# Mutating a minibinder against a hydrogenase protein

A lone phenylalanine sits among the leucines of the binding site on the target, a hydrogenase protein from Gammaproteobacteria. A 93-residue helical minibinder is modelled around it. All structures and binding changes here come from computational prediction, not from experiment.

Target sequence: MCIGVPVQVISPGQWFAKCRDRHGELIDVDIRLVAPPLAGAWLLTFGGAARREMDEAEAAEVLAALDSLEQAMLTQSDPLTGFADLLSRTPELPEHLKK

Starting binder: HLPIDKKRLKKILHSFLKFASKYLEPYEDYFSDENKELFKAMKKIAEEEEEKVDEKELVKVAEENEDLIKFVFQIRPAYYEMYKITIQLLQSP

The predicted pose of the binder on its target:
């Protein structure tokens, strides 16, 4: 199953938009299933087709996740080695997780 | 295109559960009965050597524990996204 990949619209067209992928390459994305996007919009794409628009923060989080996974697989590194600061935090459990 | 290495993805997913089990350990007595059972399954997987953990069992336990993982990584939402993507990639043929 394909994973969703964020791309940014450079120039929208009628049925396709020219978008920039996470590596900086221009690609054509099928936009027939989404509302017409504006230049600068972020699209969640599966197999070269847009499923929905993303807000900028969501796109940034997914792109960071993809980059970290790619780096971990290429370098054989553990993506979690820098998380000592999380261990110093003891936030309260939300209601849906506790008794 | 993302390179797919299922052996590496399995190690990454196991590392997520190992980290999360350490983070969550002080909370165990406060979990609901349901979440306590989910956490016990996470701990058991986390204590095993990654090489000996069955991939299908690892994925199942990881998927069932998404809410606890979301709590662990609440200030790092990119890592919660990474966890979900890792599961999706391991579930693909």
């Amino acid at each position: 199953m394909c994973i969703g990949v964020p791309v940014q619209v450079i120039s929208p067209g009628q049925w396709f938009a020219k978008c920039r992928d996470r590596h900086g390459e221009l690609i054509d994305v099928d936009i027939r299933l989404v509302a017409p996007p504006l230049a600068g919009a972020w699209l969640l794409t599966f197999g070269g087709a847009a499923r929905r628009e993303m807000d900028e923060a969501e796109a940034a989080e997914v792109l960071a996740a993809l980059d970290s996974l790619e780096q971990a697989m290429l370098t054989q590194s553990d993506p979690l080695t820098g998380f000592a600061d999380l261990l110093s935090r003891t936030p309260e459990l939300p209601e849906h997780l506790k008794k | 295109h993302l390179p797919i290495d299922k052996k590496r993805l399995k190690k990454i997913l196991h590392s997520f559960l190992k980290f999360a089990s350490k983070y969550l350990e002080p909370y165990e007595d406060y979990f609901s009965d349901e979440n306590k059972e989910l956490f016990k399954a996470m701990k058991k997987i986390a204590e095993e050597e990654e090489e000996k953990v069955d991939e299908k069992e690892l994925v199942k336990v990881a998927e069932e524990n998404e809410d606890l993982i979301k709590f662990v990584f609440q200030i790092r939402p990119a890592y919660y996204e990474m966890y979900k993507i890792t599961i999706q990639l391991l579930q693909s043929p």

Each design mutates the running best, initially the starting binder. Residues belong to the binder unless marked as the target's.

## Design 1: p.Thr86Phe

Thr86, in helix 4, only grazes target Leu69. Phenylalanine here is predicted to be strongly deleterious. The binder can no longer be placed reliably, perhaps because the ring has too little room.

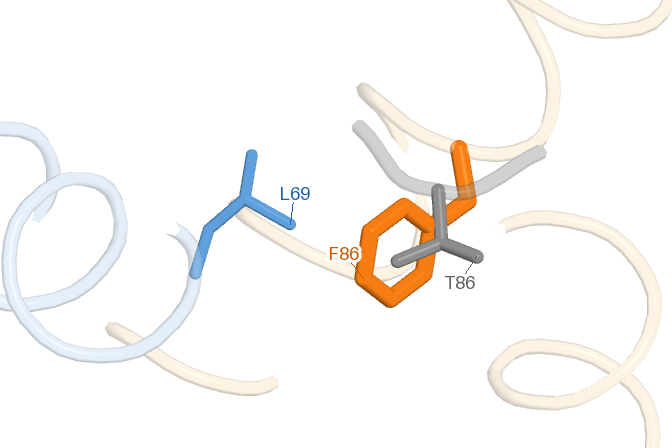
p.Thr86Phe beside target Leu69, with the old side chain gray, the new one orange and target residues blue. Dashes in these pictures mark polar contacts in a single prediction; the description keeps to bonds found in a majority of the models.

## Design 2: p.Arg76Glu

Loop residue Arg76 rests against target Phe83 and forms a salt bridge with target Asp85. The charge reversal comes out ahead in the prediction and becomes the running best. Glu76 keeps the ring contact without the salt bridge, while Asp29 gains a backbone hydrogen bond to target Lys99 and Gln74 meets target Pro91. The benefit may lie in these wider adjustments, since the local contacts do not explain it.

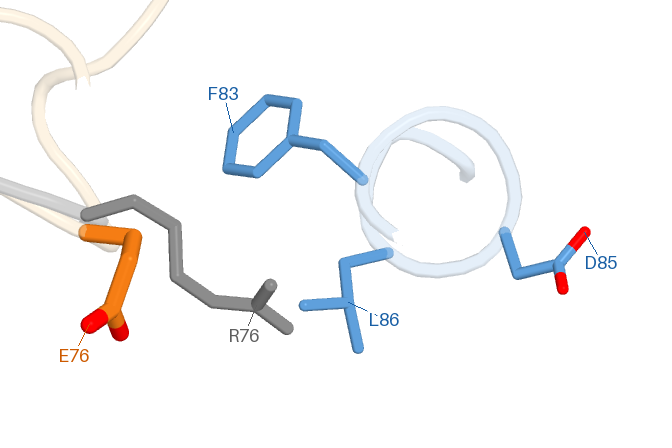
p.Arg76Glu with target Phe83, Asp85 and Leu86.

## Design 3: p.Arg8Glu

From helix 1, Arg8 hydrogen-bonds to the backbone of target Ala72, Gln76 and Ser77 and lies against target Met73 and Gln76. Glutamate is predicted to be beneficial and is carried forward. The packing survives, the hydrogen bonds go, and Asp5 now reaches target Met73. A less positive binder may suit this acidic target.

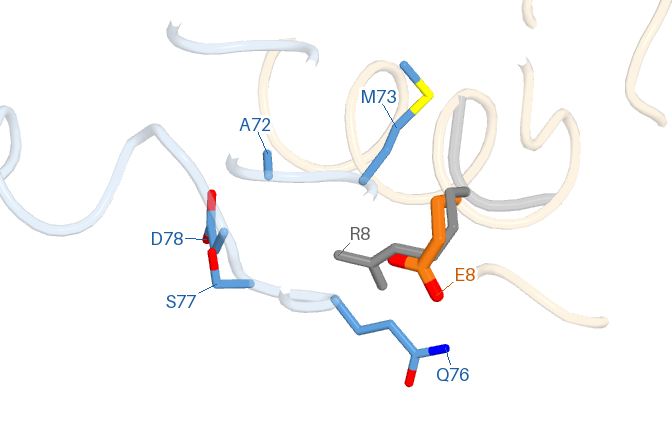
p.Arg8Glu with target Ala72, Met73, Gln76 and Ser77.

## Design 4: p.Pro77Ser

Pro77 begins helix 4, against target Glu61. The serine design falls far behind in the prediction. No dependable binding arrangement emerges, suggesting that proline's rigidity helps position the helix.

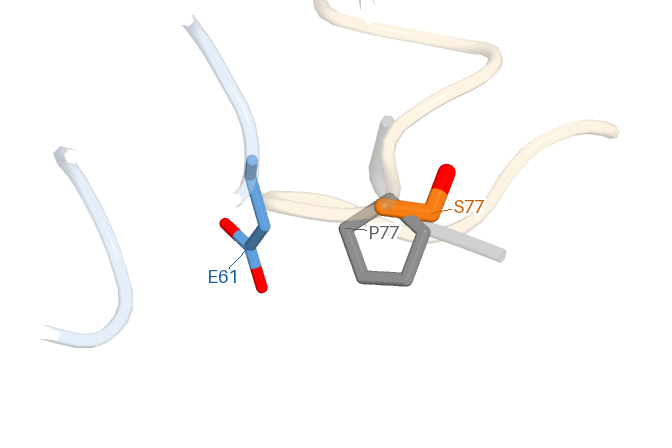
p.Pro77Ser laid onto the earlier design's pose, near target Glu61.

## Design 5: p.Leu68Ile

Leu68, in helix 3, touches target Leu97. The swap is predicted to be neutral, so leucine stays. Isoleucine makes the same hydrophobic contact, which probably suffices, although Tyr27 loses its hydrogen bond to the backbone of target Pro91.

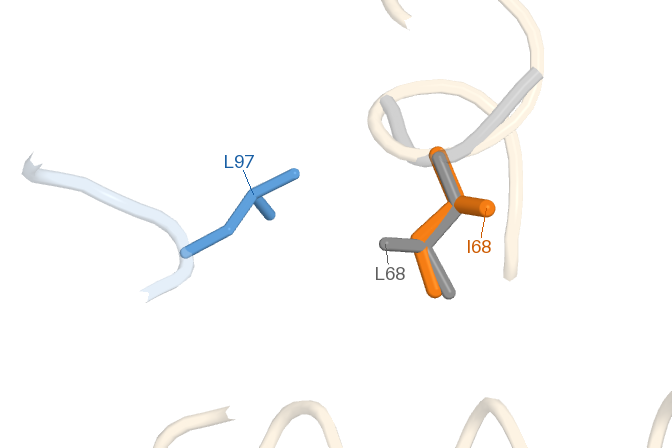
p.Leu68Ile beside target Leu97.

## Design 6: p.Asp5Met

Asp5 meets target Met73 from the N-terminal loop. Methionine is predicted to destabilize the complex and is dropped. It keeps that contact, but Leu2 and Glu8 lose theirs with target Met73, and Leu2 also leaves target Glu70. The longer side chain may displace its neighbors.

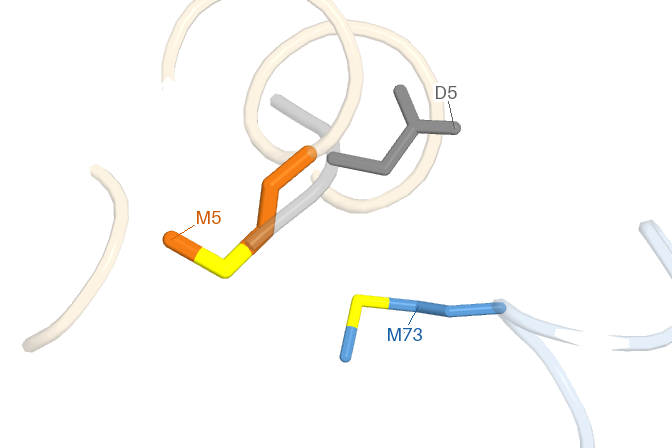
p.Asp5Met beside target Met73.

## Design 7: p.Asp67Tyr

Asp67, in helix 3, only brushes target His96 and Leu97. Tyrosine comes out behind in the prediction. It hydrogen-bonds to the histidine and leans on the leucine, but Tyr27 parts from target Thr90 and Pro91. Accommodating the ring may unsettle the target's tail.

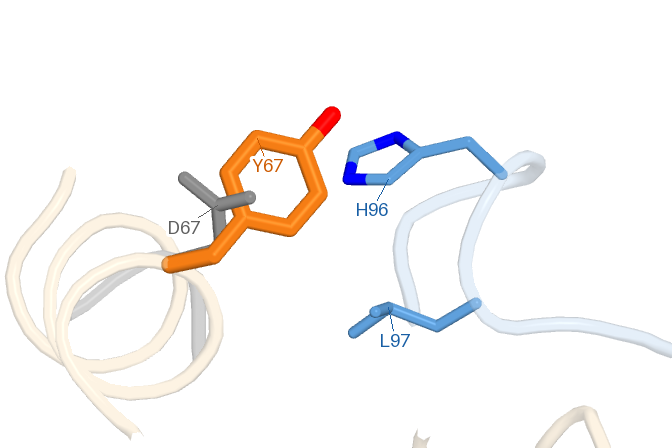
p.Asp67Tyr with target His96 and Leu97.

## Design 8: p.Tyr30Gln and p.Ala78Ser

Loop residue Tyr30 shares a backbone-to-backbone hydrogen bond with target Lys99, and Ala78 in helix 4 touches target Glu61. Together the mutations are predicted to stabilize the complex, and both join the running best. Both contacts persist. Polar side chains may suit these charged surroundings, but the contacts reveal no cause, and neither mutation can be credited alone.

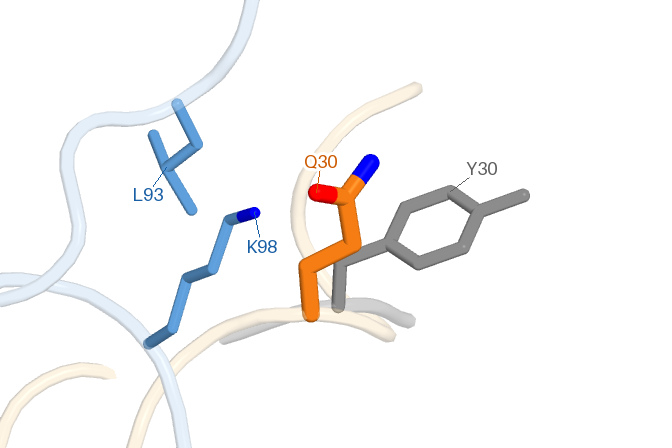
p.Tyr30Gln with target Leu93 and Lys98.

## Design 9: p.Leu9Tyr and p.Ile85Phe

Leu9 in helix 1 contacts target Met73, while Ile85 in helix 4 nestles among target Ile3, Leu66 and Leu69. The pair is predicted to be highly deleterious. The binder's placement becomes uncertain, and either ring, or both, may overfill space suited to an aliphatic side chain.

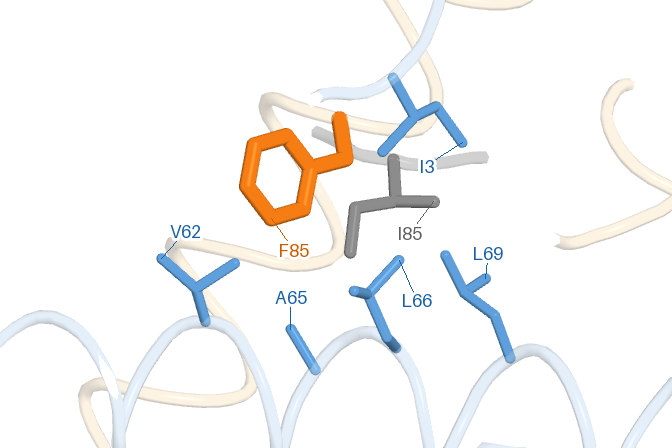
p.Ile85Phe with target Ile3, Val62, Ala65, Leu66 and Leu69.

## Design 10: p.Glu8Lys and p.Leu68Tyr

Glu8 lies against target Met73 and Gln76, and Leu68 against target Leu97. This design trails the running best in the prediction. Lys8 adds contact with target Ala72 and a hydrogen bond to the backbone of target Ser77. Tyr68 still touches target Leu97, but Ser32 loses its backbone bond to that residue. The restored positive charge or the bulkier ring could be responsible.

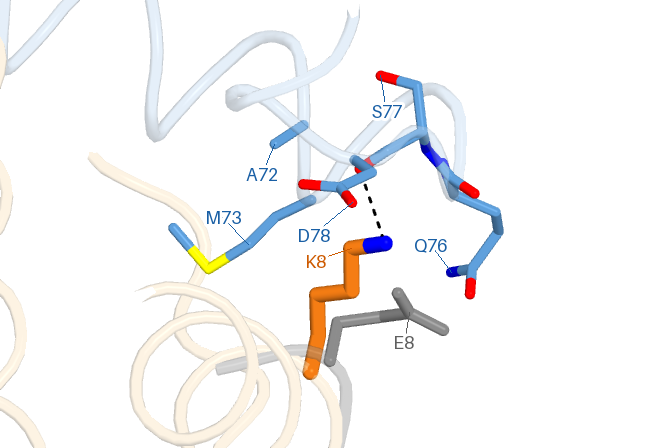
p.Glu8Lys with target Ala72, Met73, Gln76 and Ser77.

## Design 11: p.Lys36Arg

Lys36, in helix 2, sits near the like charge of target Lys99. Arginine is predicted to make little difference and is not kept. It finds no lasting target contact, so the original repulsion is probably minor.

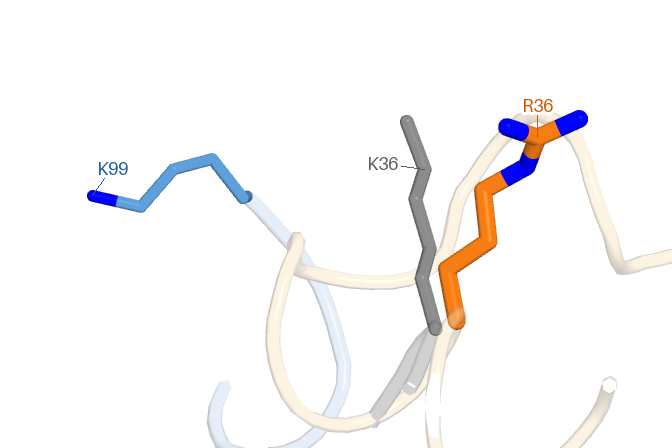
p.Lys36Arg near target Lys99.

## Design 12: p.Phe19Leu

Phe19 extends from helix 1 to target Leu80, Phe83, Ala84 and Leu87. Leucine comes out level in the prediction, and phenylalanine remains. Leu19 holds all these contacts except target Ala84, suggesting that hydrophobicity matters more here than aromaticity.

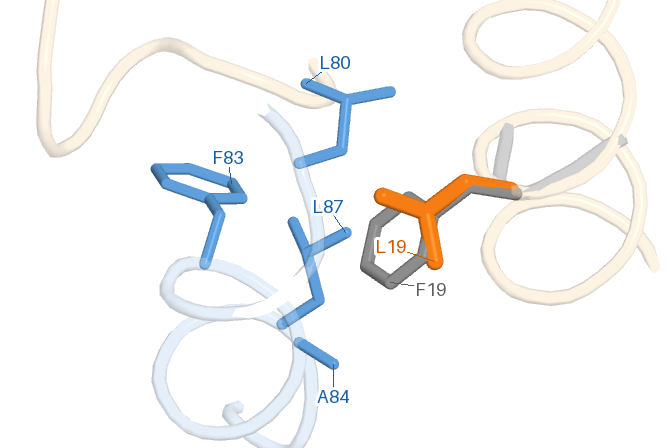
p.Phe19Leu with target Leu80, Phe83, Ala84 and Leu87.

## Design 13: p.Ile12Met and p.Gln30Trp

Ile12, in helix 1, fits against target Leu69 and Pro79, while Gln30 bonds through its backbone to target Lys99. The combination is predicted to destabilize the complex severely. Without a trustworthy model the cause is unresolved, though loss of isoleucine's branched shape and tryptophan's bulk are both plausible.

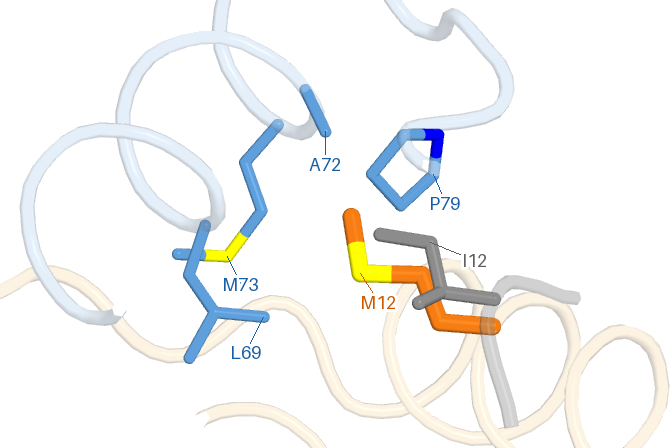
p.Ile12Met with target Leu69, Ala72, Met73 and Pro79.

## Design 14: p.Pro3Arg and p.Asp29Gln

Both positions lie in loops, where Pro3 touches target Glu70 and Leu74 and Asp29 makes its backbone bond to target Lys99. The predicted effect is neutral, leaving the running best unchanged. Arg3 merely skims target Met73 and Gln29 has no stable partner, while Asp67 engages target His96 and Leu97. The losses may be unimportant or offset.

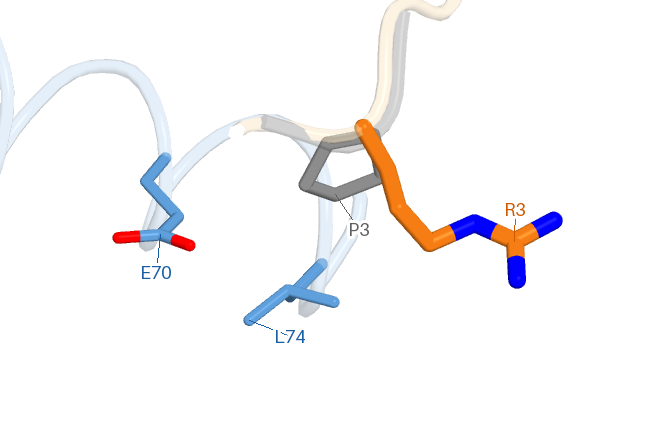
p.Pro3Arg with target Glu70 and Leu74.

## Design 15: p.Tyr27Val and p.Leu38Asn

Loop residue Tyr27 hydrogen-bonds to the backbone of target Pro91 and touches target Leu93. Leu38, in helix 2, has no consistent target contact. The pair is predicted to be beneficial and becomes the running best. Val27 sits against both of tyrosine's partners, and Asn38 stays off the interface. In helix 1, Leu9, Phe19 and Lys22 gain target Leu69, Leu86 and Leu87, respectively. Compact valine may allow a closer fit, but its effect cannot be separated from that of Asn38.

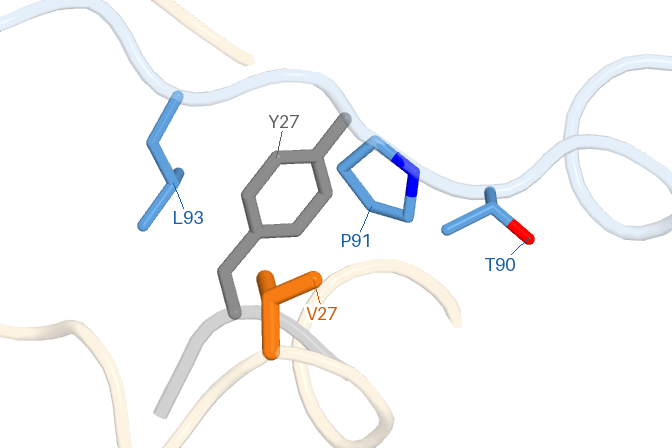
p.Tyr27Val with target Thr90, Pro91 and Leu93.

## Design 16: p.Phe16Tyr and p.Tyr79Glu

Phe16 in helix 1 touches target Leu80. Tyr79 in helix 4 covers target Pro79, Leu80 and Phe83 and hydrogen-bonds to that proline's backbone. The design comes out far behind in the prediction. Tyr16 keeps its contact, whereas Glu79 retains only target Phe83. Replacing a ring with a charge in this hydrophobic patch is the likelier cause, although the hydroxyl of Tyr16 may contribute.

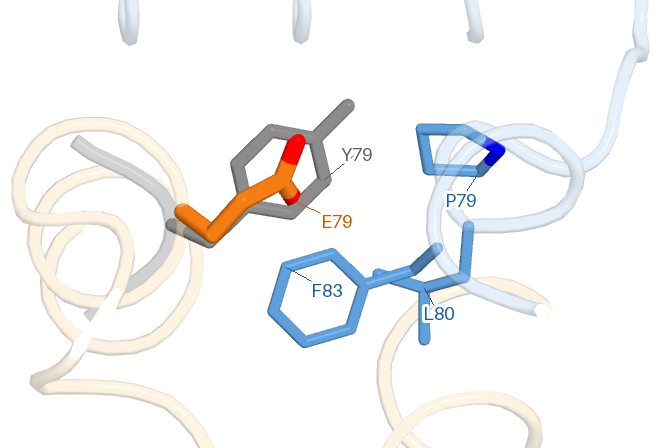
p.Tyr79Glu with target Pro79, Leu80 and Phe83.

## Design 17: p.Phe31Leu

Loop residue Phe31 rests on target Leu93. Leucine is predicted to be neutral and is not adopted. It preserves the contact, so a smaller hydrophobic side chain appears sufficient.

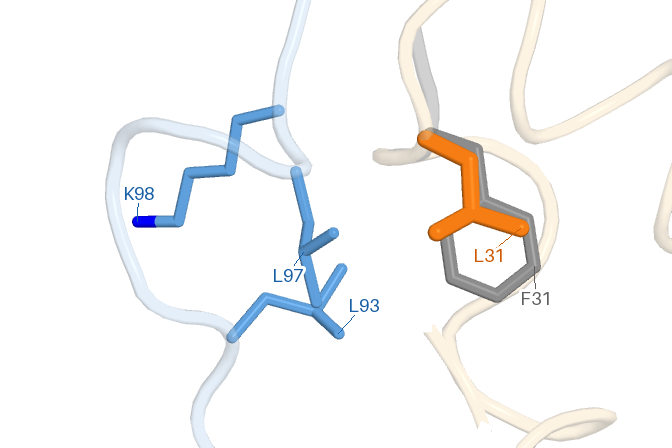
p.Phe31Leu with target Leu93, Leu97 and Lys98.

## Design 18: p.Asn35Glu

Asn35, in helix 2, hydrogen-bonds to the backbone of target Leu97. The prediction is essentially unchanged with glutamate, so asparagine stays. Glu35 lacks the amide donor and lies against the leucine instead, which may compensate.

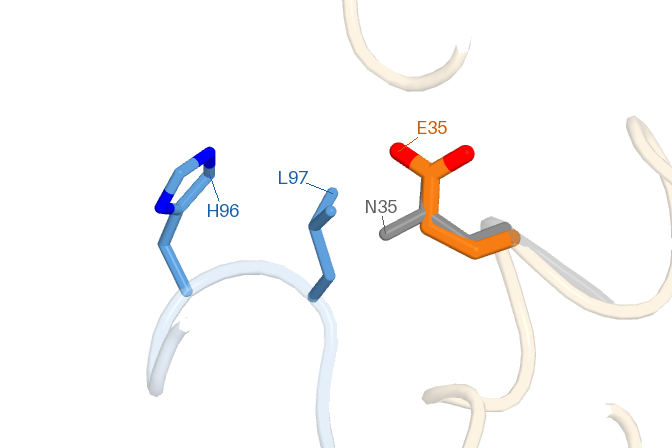
p.Asn35Glu with target His96 and Leu97.

## The final binder

Design 15 is the overall best, far ahead of the start in the prediction and with a confidently modelled interface. It carries p.Arg8Glu, p.Tyr27Val, p.Tyr30Gln, p.Leu38Asn, p.Arg76Glu and p.Ala78Ser.

Final sequence: HLPIDKKELKKILHSFLKFASKYLEPVEDQFSDENKENFKAMKKIAEEEEEKVDEKELVKVAEENEDLIKFVFQIEPSYYEMYKITIQLLQSP

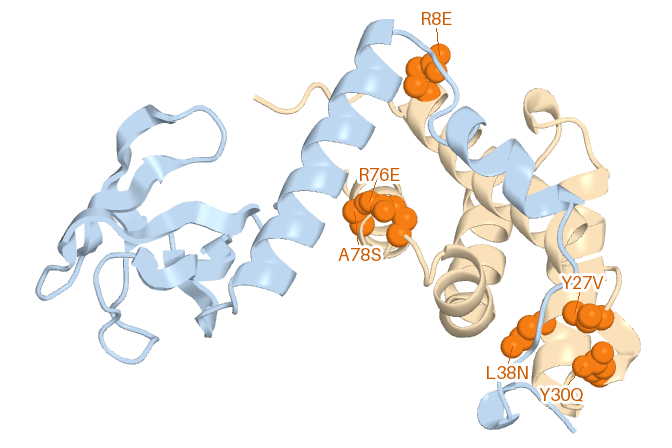
The whole final complex, with the target pale blue, the binder pale orange and side chains that differ from the start as orange spheres.

## What this target wants

The predictions favor a hydrophobic center, with Phe16, Phe19, Phe73 and Tyr79 around target Leu80 and Phe83. Beside it, Leu9, Ile12, Met82 and Ile85 cover the target helix bearing Leu69. Val27, Phe31, Leu68 and Phe71 hold the target's tail at Leu93 and Leu97, aided by backbone hydrogen bonds. Leucine is tolerated at binder positions 19 and 31, and isoleucine at 68.

At the binder's edges, the predictions prefer glutamate to arginine at 8 and 76, even at the cost of hydrogen bonds or a salt bridge. Gln30 with Ser78, and Val27 with Asn38, are supported only as pairs.

They disfavor serine in place of Pro77, methionine at 5, tyrosine at 67 and phenylalanine at 86. Paired mutations also caution against rings at 9 and 85, Lys8 with Tyr68, Met12 with Trp30, and Tyr16 with Glu79. Every design that puts an aromatic ring at a previously nonaromatic position falls behind in the prediction.